Q: What are the target and the starting design, and how do they sit together?

A: The target is N-formylglutamate deformylase, or possibly one domain of it: MMVEEKVSSPSEIRQGTSPVILGFPHTGTDVPPEIADRLNDNGRMLADTDWHIHQLYDGLLDSVTTVRATFHRYVIDANRDPAGVSLYPGQNTTGLIPETDFDGKAIWKEGAAPDEADIAARLRDFHAPYHAALAAEIERVRAIHGVAILYDCHSIRSHIPFLFEGKLPDFNIGTDVGKTCDSAIEQATLTVVEAAEGYDCVLNGRFKGGWTTRHYGRPDTGVHAIQMELAQSTHLQTEAPPFAYDAAKADRLRVHLKNILVRIEQIAPGLKR

The starting design is a 79-residue minibinder: RKYRRFPLRDALRRSFESFFPDADDEIRDLLDDFFNGSDFDRETFEEFLNRLFGRTGNKRLKLYFRALFDVFLKQAQEE

Predicted complex (target, then binder):
Amino acid sequence: MMVEEKVSSPSEIRQGTSPVILGFPHTGTDVPPEIADRLNDNGRMLADTDWHIHQLYDGLLDSVTTVRATFHRYVIDANRDPAGVSLYPGQNTTGLIPETDFDGKAIWKEGAAPDEADIAARLRDFHAPYHAALAAEIERVRAIHGVAILYDCHSIRSHIPFLFEGKLPDFNIGTDVGKTCDSAIEQATLTVVEAAEGYDCVLNGRFKGGWTTRHYGRPDTGVHAIQMELAQSTHLQTEAPPFAYDAAKADRLRVHLKNILVRIEQIAPGLKR
Amino acid sequence: RKYRRFPLRDALRRSFESFFPDADDEIRDLLDDFFNGSDFDRETFEEFLNRLFGRTGNKRLKLYFRALFDVFLKQAQEE
Repeated sequence: MMVEEKVSSPSEIRQGTSPVILGFPHTGTDVPPEIADRLNDNGRMLADTDWHIHQLYDGLLDSVTTVRATFHRYVIDANRDPAGVSLYPGQNTTGLIPETDFDGKAIWKEGAAPDEADIAARLRDFHAPYHAALAAEIERVRAIHGVAILYDCHSIRSHIPFLFEGKLPDFNIGTDVGKTCDSAIEQATLTVVEAAEGYDCVLNGRFKGGWTTRHYGRPDTGVHAIQMELAQSTHLQTEAPPFAYDAAKADRLRVHLKNILVRIEQIAPGLKR
Repeated sequence: RKYRRFPLRDALRRSFESFFPDADDEIRDLLDDFFNGSDFDRETFEEFLNRLFGRTGNKRLKLYFRALFDVFLKQAQEE
């Protein structure tokens, strides 16, 4: 019988021929045994996972490259600045290695929160290798096509009073207010989601793009980035444990996600490097 | 079909450039000296880091860039 907790490669890569790359920094649930032992009962639930979105996107555009972090965000958040500076001092946010979940509840056993040596080791063993893999795929794709388009895939609960007021829209598109990609990519994405009957959307609302999107999205270098933050209610039965995938909801959502990816792929050849 | 030589070096350079979006001429010259130079080894990389961040500063970022360099150097040696 295999032991449930095991260490694997920090990244999972599927190479494709498209100029489009899908990033999945928060779908991973791997926690090394020594780190798992330090999580409290709440932390071991891994509740802040982007549940199932690598499954949600699977097969929508056969030619894409995918890069997925296999480790959980409680090990280290692949979508945070490795320097550890909070983007929003004084706001309710999580850092490079979270100390609370999205509801503000502690995730580490008393006295077991990571220290500076832990941060250094996790940067070396997880964060850096993931971003080395992602950067390598971005450059490979850019070298082949003269352009690379990183579509960073995210999801979050639609209602998190600790983090924001009210209900989050279904589609939350982040481009750092147009800085991270050509306007054609942004506009094509917005056109699809605005036409998606039964869904709402926002461009550069609360989620304007995380560190990954802002870090890689430099259009003048031939690399574009766009972040899609989906409300989990669009594809989960409920936004609570066990965070079960709802195939009927997901199948309706996938129509629109596919349309976005196809349009972005069609735009790519016309973009300048 | 042509594949770009040493795309891993270009990938590492992209990673560095992304940390310095508003790089002045001094930083650009440091990047050019290292990434366009003939010597791509640990010793040259450490001197580059010290010139970029200072010898005593920014220990966490230096550690991070060393980890990146190790990944890319290993991959380059395997190719």

The binder's fourth helix lies along a target helix rich in alanine. Its first helix reaches the target's Glu139, His215 and their neighbors. All structures and binding changes here are computed predictions, not measurements.

Q: The first mutation is Arg4Asn, at a binder loop position with no steady target contact. What happens?

A: Predicted binding is essentially unchanged. Asparagine makes no lasting contact either, so the charge here seems to matter little. The starting design remains the running best.

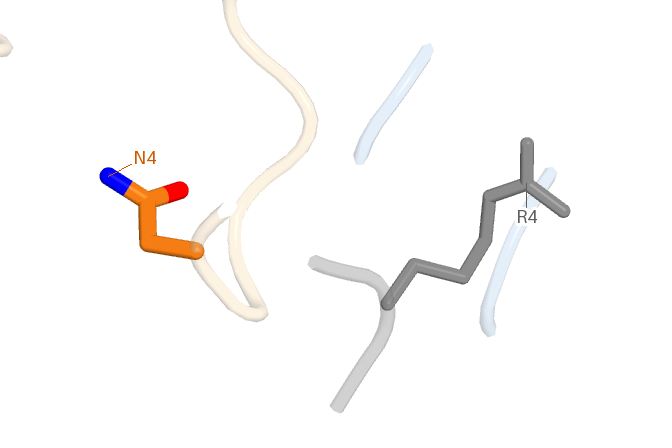
Arg4Asn, with the old binder laid onto the new pose, the old side chain gray and the new orange; target residues, blue in close-ups, are too distant to appear. Each close-up shows one of several predicted models, with close polar atoms joined by dashes; the text counts only contacts that most of the models share.

Q: Tyr64 in the binder's fourth helix rests against the target's Pro82, Leu123, His127 and Ala128, and hydrogen-bonds to His127. What does Tyr64Lys do?

A: The modelled interaction gets much weaker, and the variant has no reliable placement on the target. Probably a flexible, charged chain cannot replace a broad ring in this largely nonpolar pocket. Tyrosine stays.

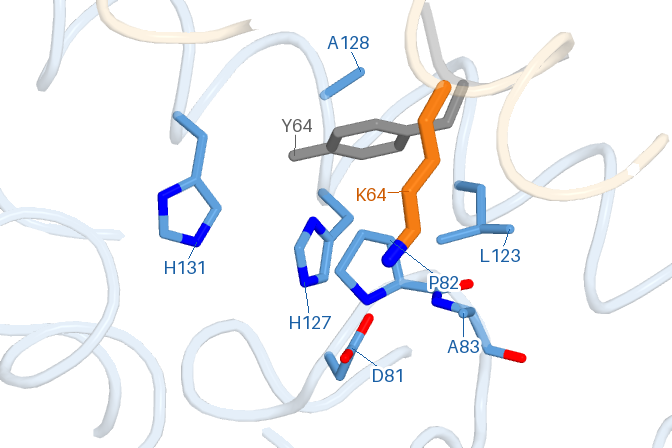
Tyr64Lys laid onto the earlier pose, near target Pro82, Leu123, His127 and Ala128.

Q: What about Arg4Lys, back at the binder's free loop position?

A: The calculation has no real preference. Lysine keeps the charge and, like arginine and asparagine, forms no steady contact. It is not carried forward.

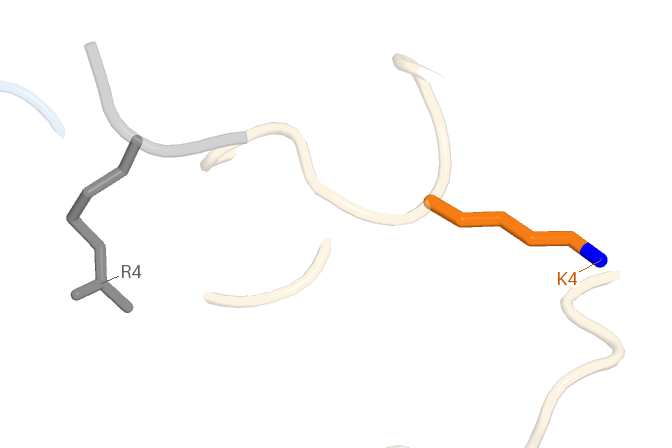
Arg4Lys, with the old binder laid onto the new pose and no target residue close enough to draw.

Q: Leu61 in the binder's fourth helix leans on the target's Ala83. How does Leu61Ala fare?

A: Predicted binding holds about level, so leucine stays. Alanine only grazes Ala83. The binder's Phe19 leaves the target's Pro82 and Trp211, and its Ser18 loses a hydrogen bond to target Arg218, while its Leu63 gains target Leu123. Leucine's bulk appears dispensable.

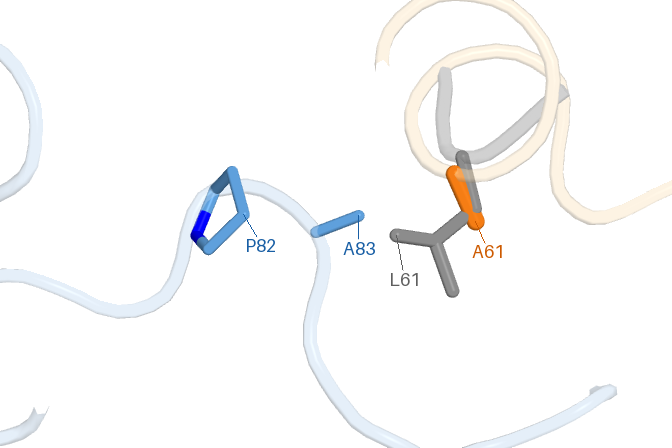
Leu61Ala beside target Pro82 and Ala83.

Q: The binder's loop residue Pro21 sits against the target's Arg218. What comes of Pro21Arg?

A: The modelled interaction is about as strong as before. The arginine hydrogen-bonds to the backbone of target Arg214 but lies against the like-charged Arg218, which also loses its bond to binder Ser18. Gains and costs may cancel, and proline is retained.

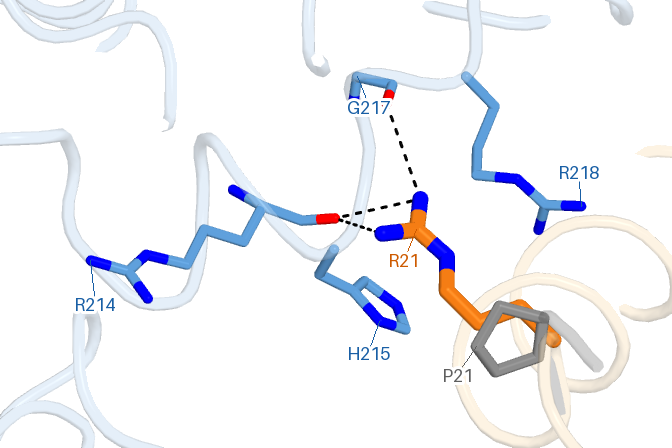
Pro21Arg with target Arg214, His215 and Arg218.

Q: And Leu61Pro, replacing the binder leucine that meets the target's Ala83?

A: This is predicted to weaken binding and is dropped. Proline still touches Ala83, but the binder's Phe19 shifts onto that residue and away from target Pro82, Trp211 and His215. Since alanine is tolerated, the likely trouble is proline's constrained backbone and missing amide hydrogen disturbing the helix.

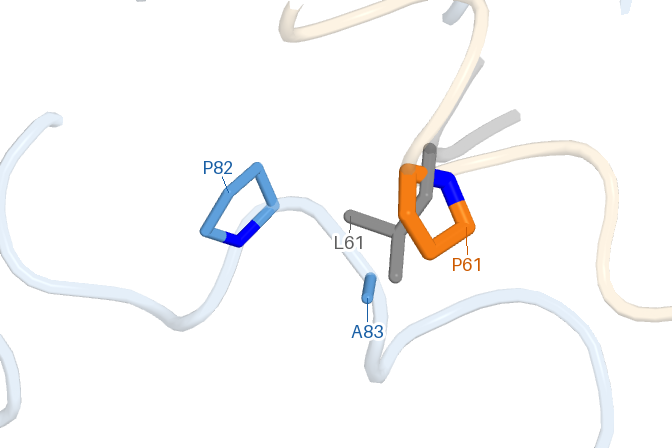
Leu61Pro beside target Pro82 and Ala83.

Q: Pro7, in the binder's first helix, has no lasting contact with the target. What is the result of Pro7Ile?

A: Predicted binding is stronger, and this becomes the running best. Isoleucine nestles against the target's Glu139 and Arg140, plausibly using the nonpolar stems of those charged side chains. Binder Ala11 gains target Ala135, although binder Ser18 and Pro21 loosen their hold on target Arg218.

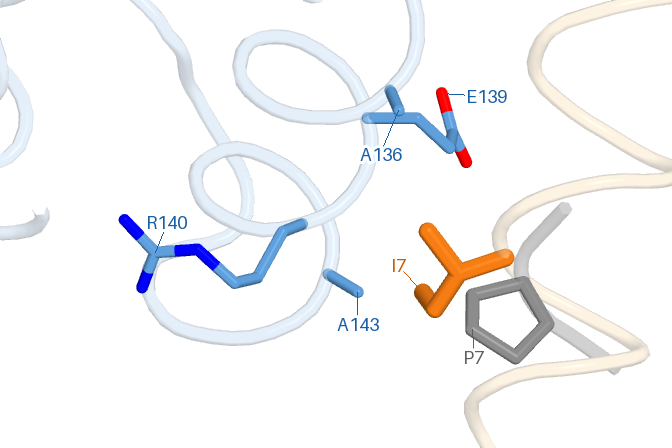
Pro7Ile with target Ala136, Glu139, Arg140 and Ala143.

Q: With Ile7 in place, what does Tyr64Arg do to the binder position that fits among target Pro82, Leu123, His127 and Ala128?

A: It is heavily disfavored by the calculation and is discarded. As with lysine, no dependable bound arrangement emerges. Arginine has a flat end and can donate hydrogen bonds, but this pocket apparently suits an uncharged ring much better.

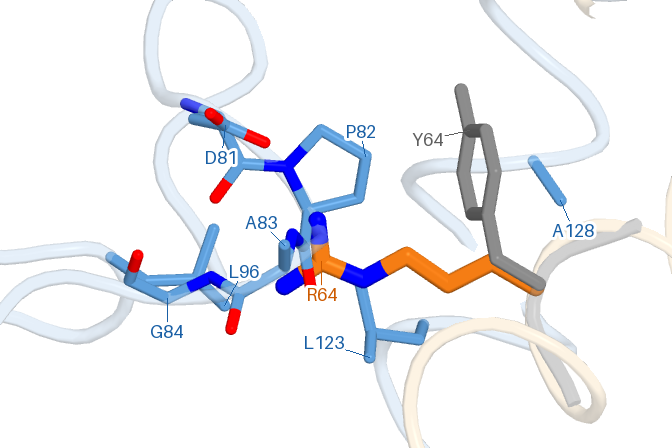
Tyr64Arg laid onto the earlier pose, near target Pro82, Ala83, Leu123 and Ala128.

Q: Phe72 in the binder's fourth helix now rests on the target's Ala132. How does Phe72Tyr compare?

A: It makes little difference to predicted binding, so phenylalanine stays. Tyrosine keeps the contact and hydrogen-bonds to the Ala132 backbone, while binder Ser18 bonds to target Arg218 again. New hydrogen bonds may merely repay the cost of taking polar groups out of water.

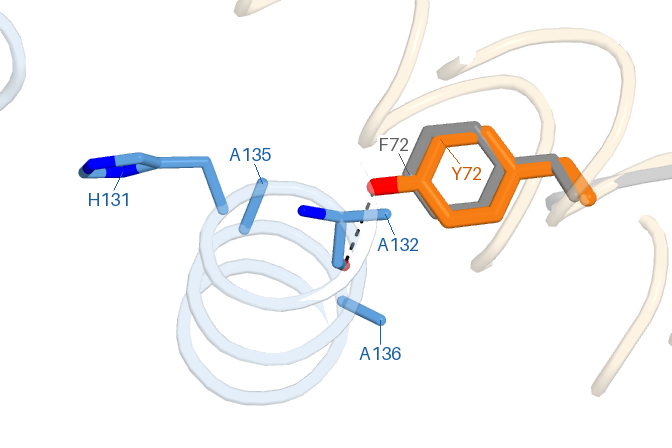
Phe72Tyr with target His131, Ala132, Ala135 and Ala136.

Q: Asp10 in the binder's first helix touches the target's Glu139, another negative charge. What follows from Asp10Ile?

A: The modelled interaction hardly moves, and the mutation is not kept. Isoleucine touches Glu139 without the repulsion. However, binder Arg14 trades its hydrogen bond to target Thr221 for contact with target Arg142, and binder Ala11 leaves target Ala135. These shifts may offset any relief.

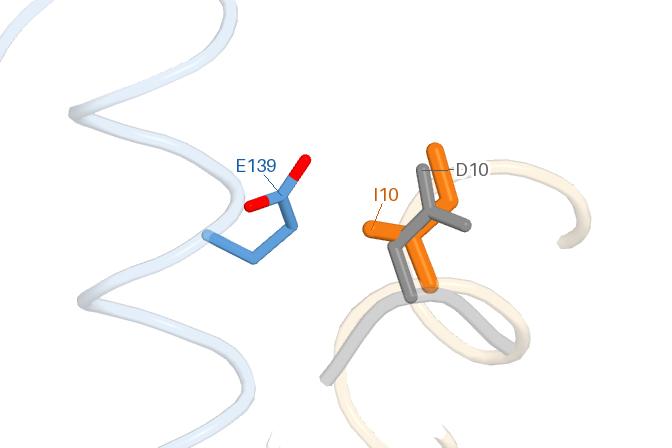
Asp10Ile beside target Glu139.

Q: On the same helix, binder Arg14 forms a salt bridge with target Glu139, hydrogen-bonds to Thr221, touches Val223 and lies near the like-charged Arg142. What about Arg14His?

A: Predicted binding is comparable, and arginine stays. Histidine hydrogen-bonds to both Glu139 and Arg142 and rests against the latter. A side chain able to donate and accept hydrogen bonds may suit this mixed-charge patch well enough to replace the lost contacts.

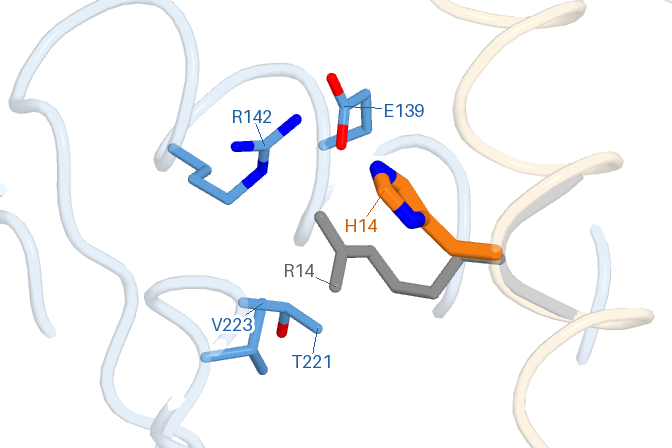
Arg14His among target Glu139, Arg142, Thr221 and Val223.

Q: Ala67 in the binder's fourth helix meets the target's Arg124. What does Ala67Trp bring?

A: No clear change in predicted binding, so alanine remains. Tryptophan spreads across target Ala120, Leu123 and Arg124, while binder Leu63 loses Ala120. The large ring may partly be taking over surface that was already covered.

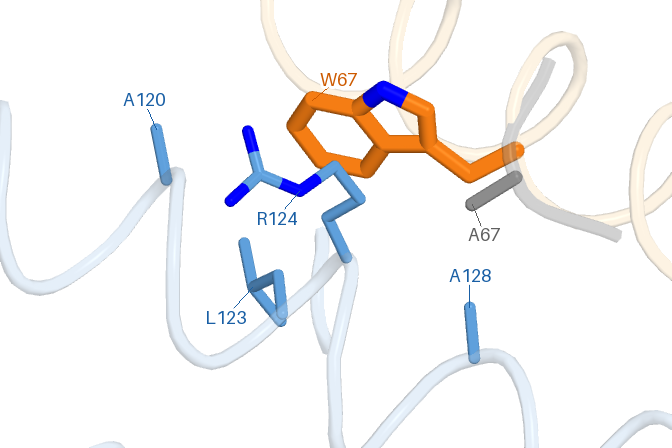
Ala67Trp with target Ala120, Leu123, Arg124 and Ala128.

Q: Gln75, further along that binder helix, makes no steady target contact. How does Gln75Tyr turn out?

A: It is predicted to strengthen binding and joins Ile7 in the running best. The ring lies over the target's Ala133 and Ala136, whose small side chains probably leave room for a flat partner. Binder Tyr3 also comes against target Ala136 and Glu137, hydrogen-bonding to the latter, so some of the benefit may be indirect.

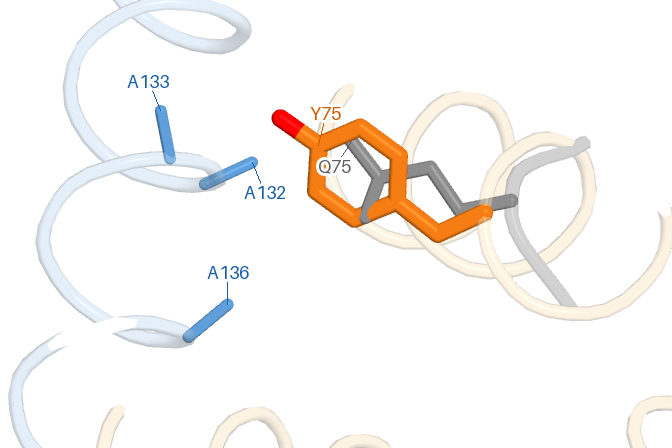
Gln75Tyr with target Ala132, Ala133 and Ala136.

Q: The binder's Pro21 now only brushes the target's Arg218. What is the effect of Pro21Ala?

A: The calculation rates the two about equally, and proline stays. Alanine likewise skims Arg218, and binder Arg60 loses its hydrogen bond to the target's Ala83 backbone. With arginine also tolerated, this loop position seems peripheral.

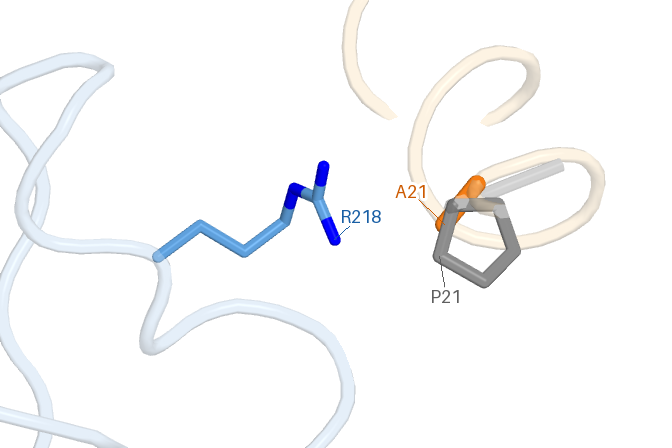
Pro21Ala beside target Arg218.

Q: And Ala67Asp, where the binder's alanine touches the target's Arg124?

A: Predicted binding stays much the same, and alanine is kept. Aspartate touches Arg124, but no salt bridge appears despite the opposite charges. Binder Ser18 and Arg60 lose hydrogen bonds to target His215 and Ala83 respectively, and binder Leu63 leaves target Ala120. The contacts do not explain why these losses cost so little.

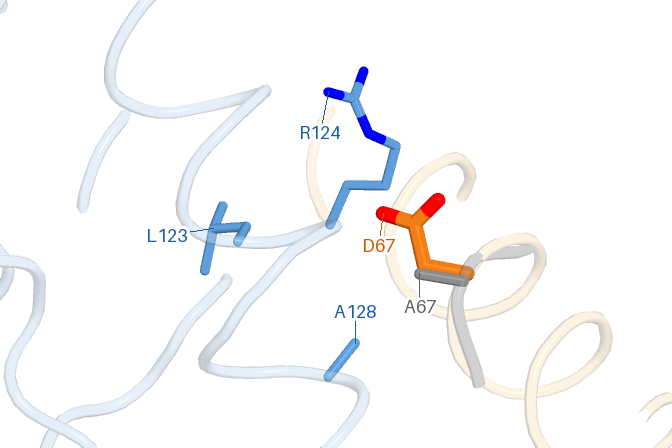
Ala67Asp with target Leu123, Arg124 and Ala128.

Q: Which design is best overall?

A: The one carrying Pro7Ile and Gln75Tyr, with a confidently modelled interface and predicted binding far stronger than at the start: RKYRRFILRDALRRSFESFFPDADDEIRDLLDDFFNGSDFDRETFEEFLNRLFGRTGNKRLKLYFRALFDVFLKYAQEE

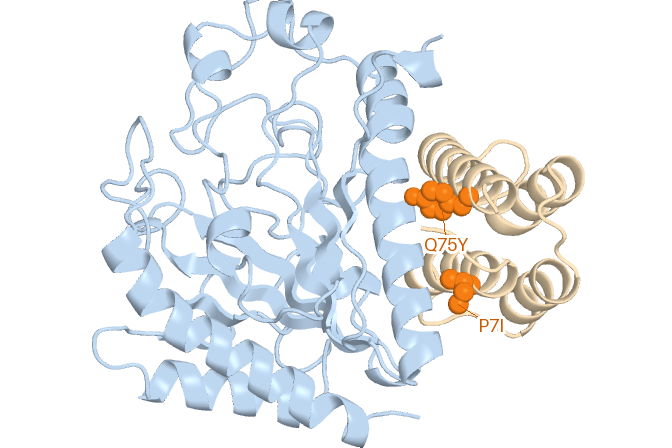
The final complex, with the target pale blue, the binder pale orange and the changed side chains, Ile7 and Tyr75, as orange spheres.

Q: What does this target want from a binder?

A: The predictions favor keeping binder Tyr64 in the pocket formed by target Pro82, Leu123, His127 and Ala128. They also favor extending coverage at the interface's edge, with a branched nonpolar side chain at binder position 7 against target Glu139 and Arg140, and an aromatic one at 75 over target Ala133 and Ala136.

Binder Leu68, Val71 and Phe72 supply nonpolar contact around target Ala132, Phe19 meets target Trp211 and His215, and Arg60 pairs with target Glu116. Of these, only position 72 is varied, and it accepts either ring tried. Binder position 14 takes arginine or histidine against target Glu139, while positions 4, 10, 21 and 67 tolerate the substitutions tried without gaining from them. The calculation argues against lysine or arginine at binder position 64, and against proline in the helix at 61.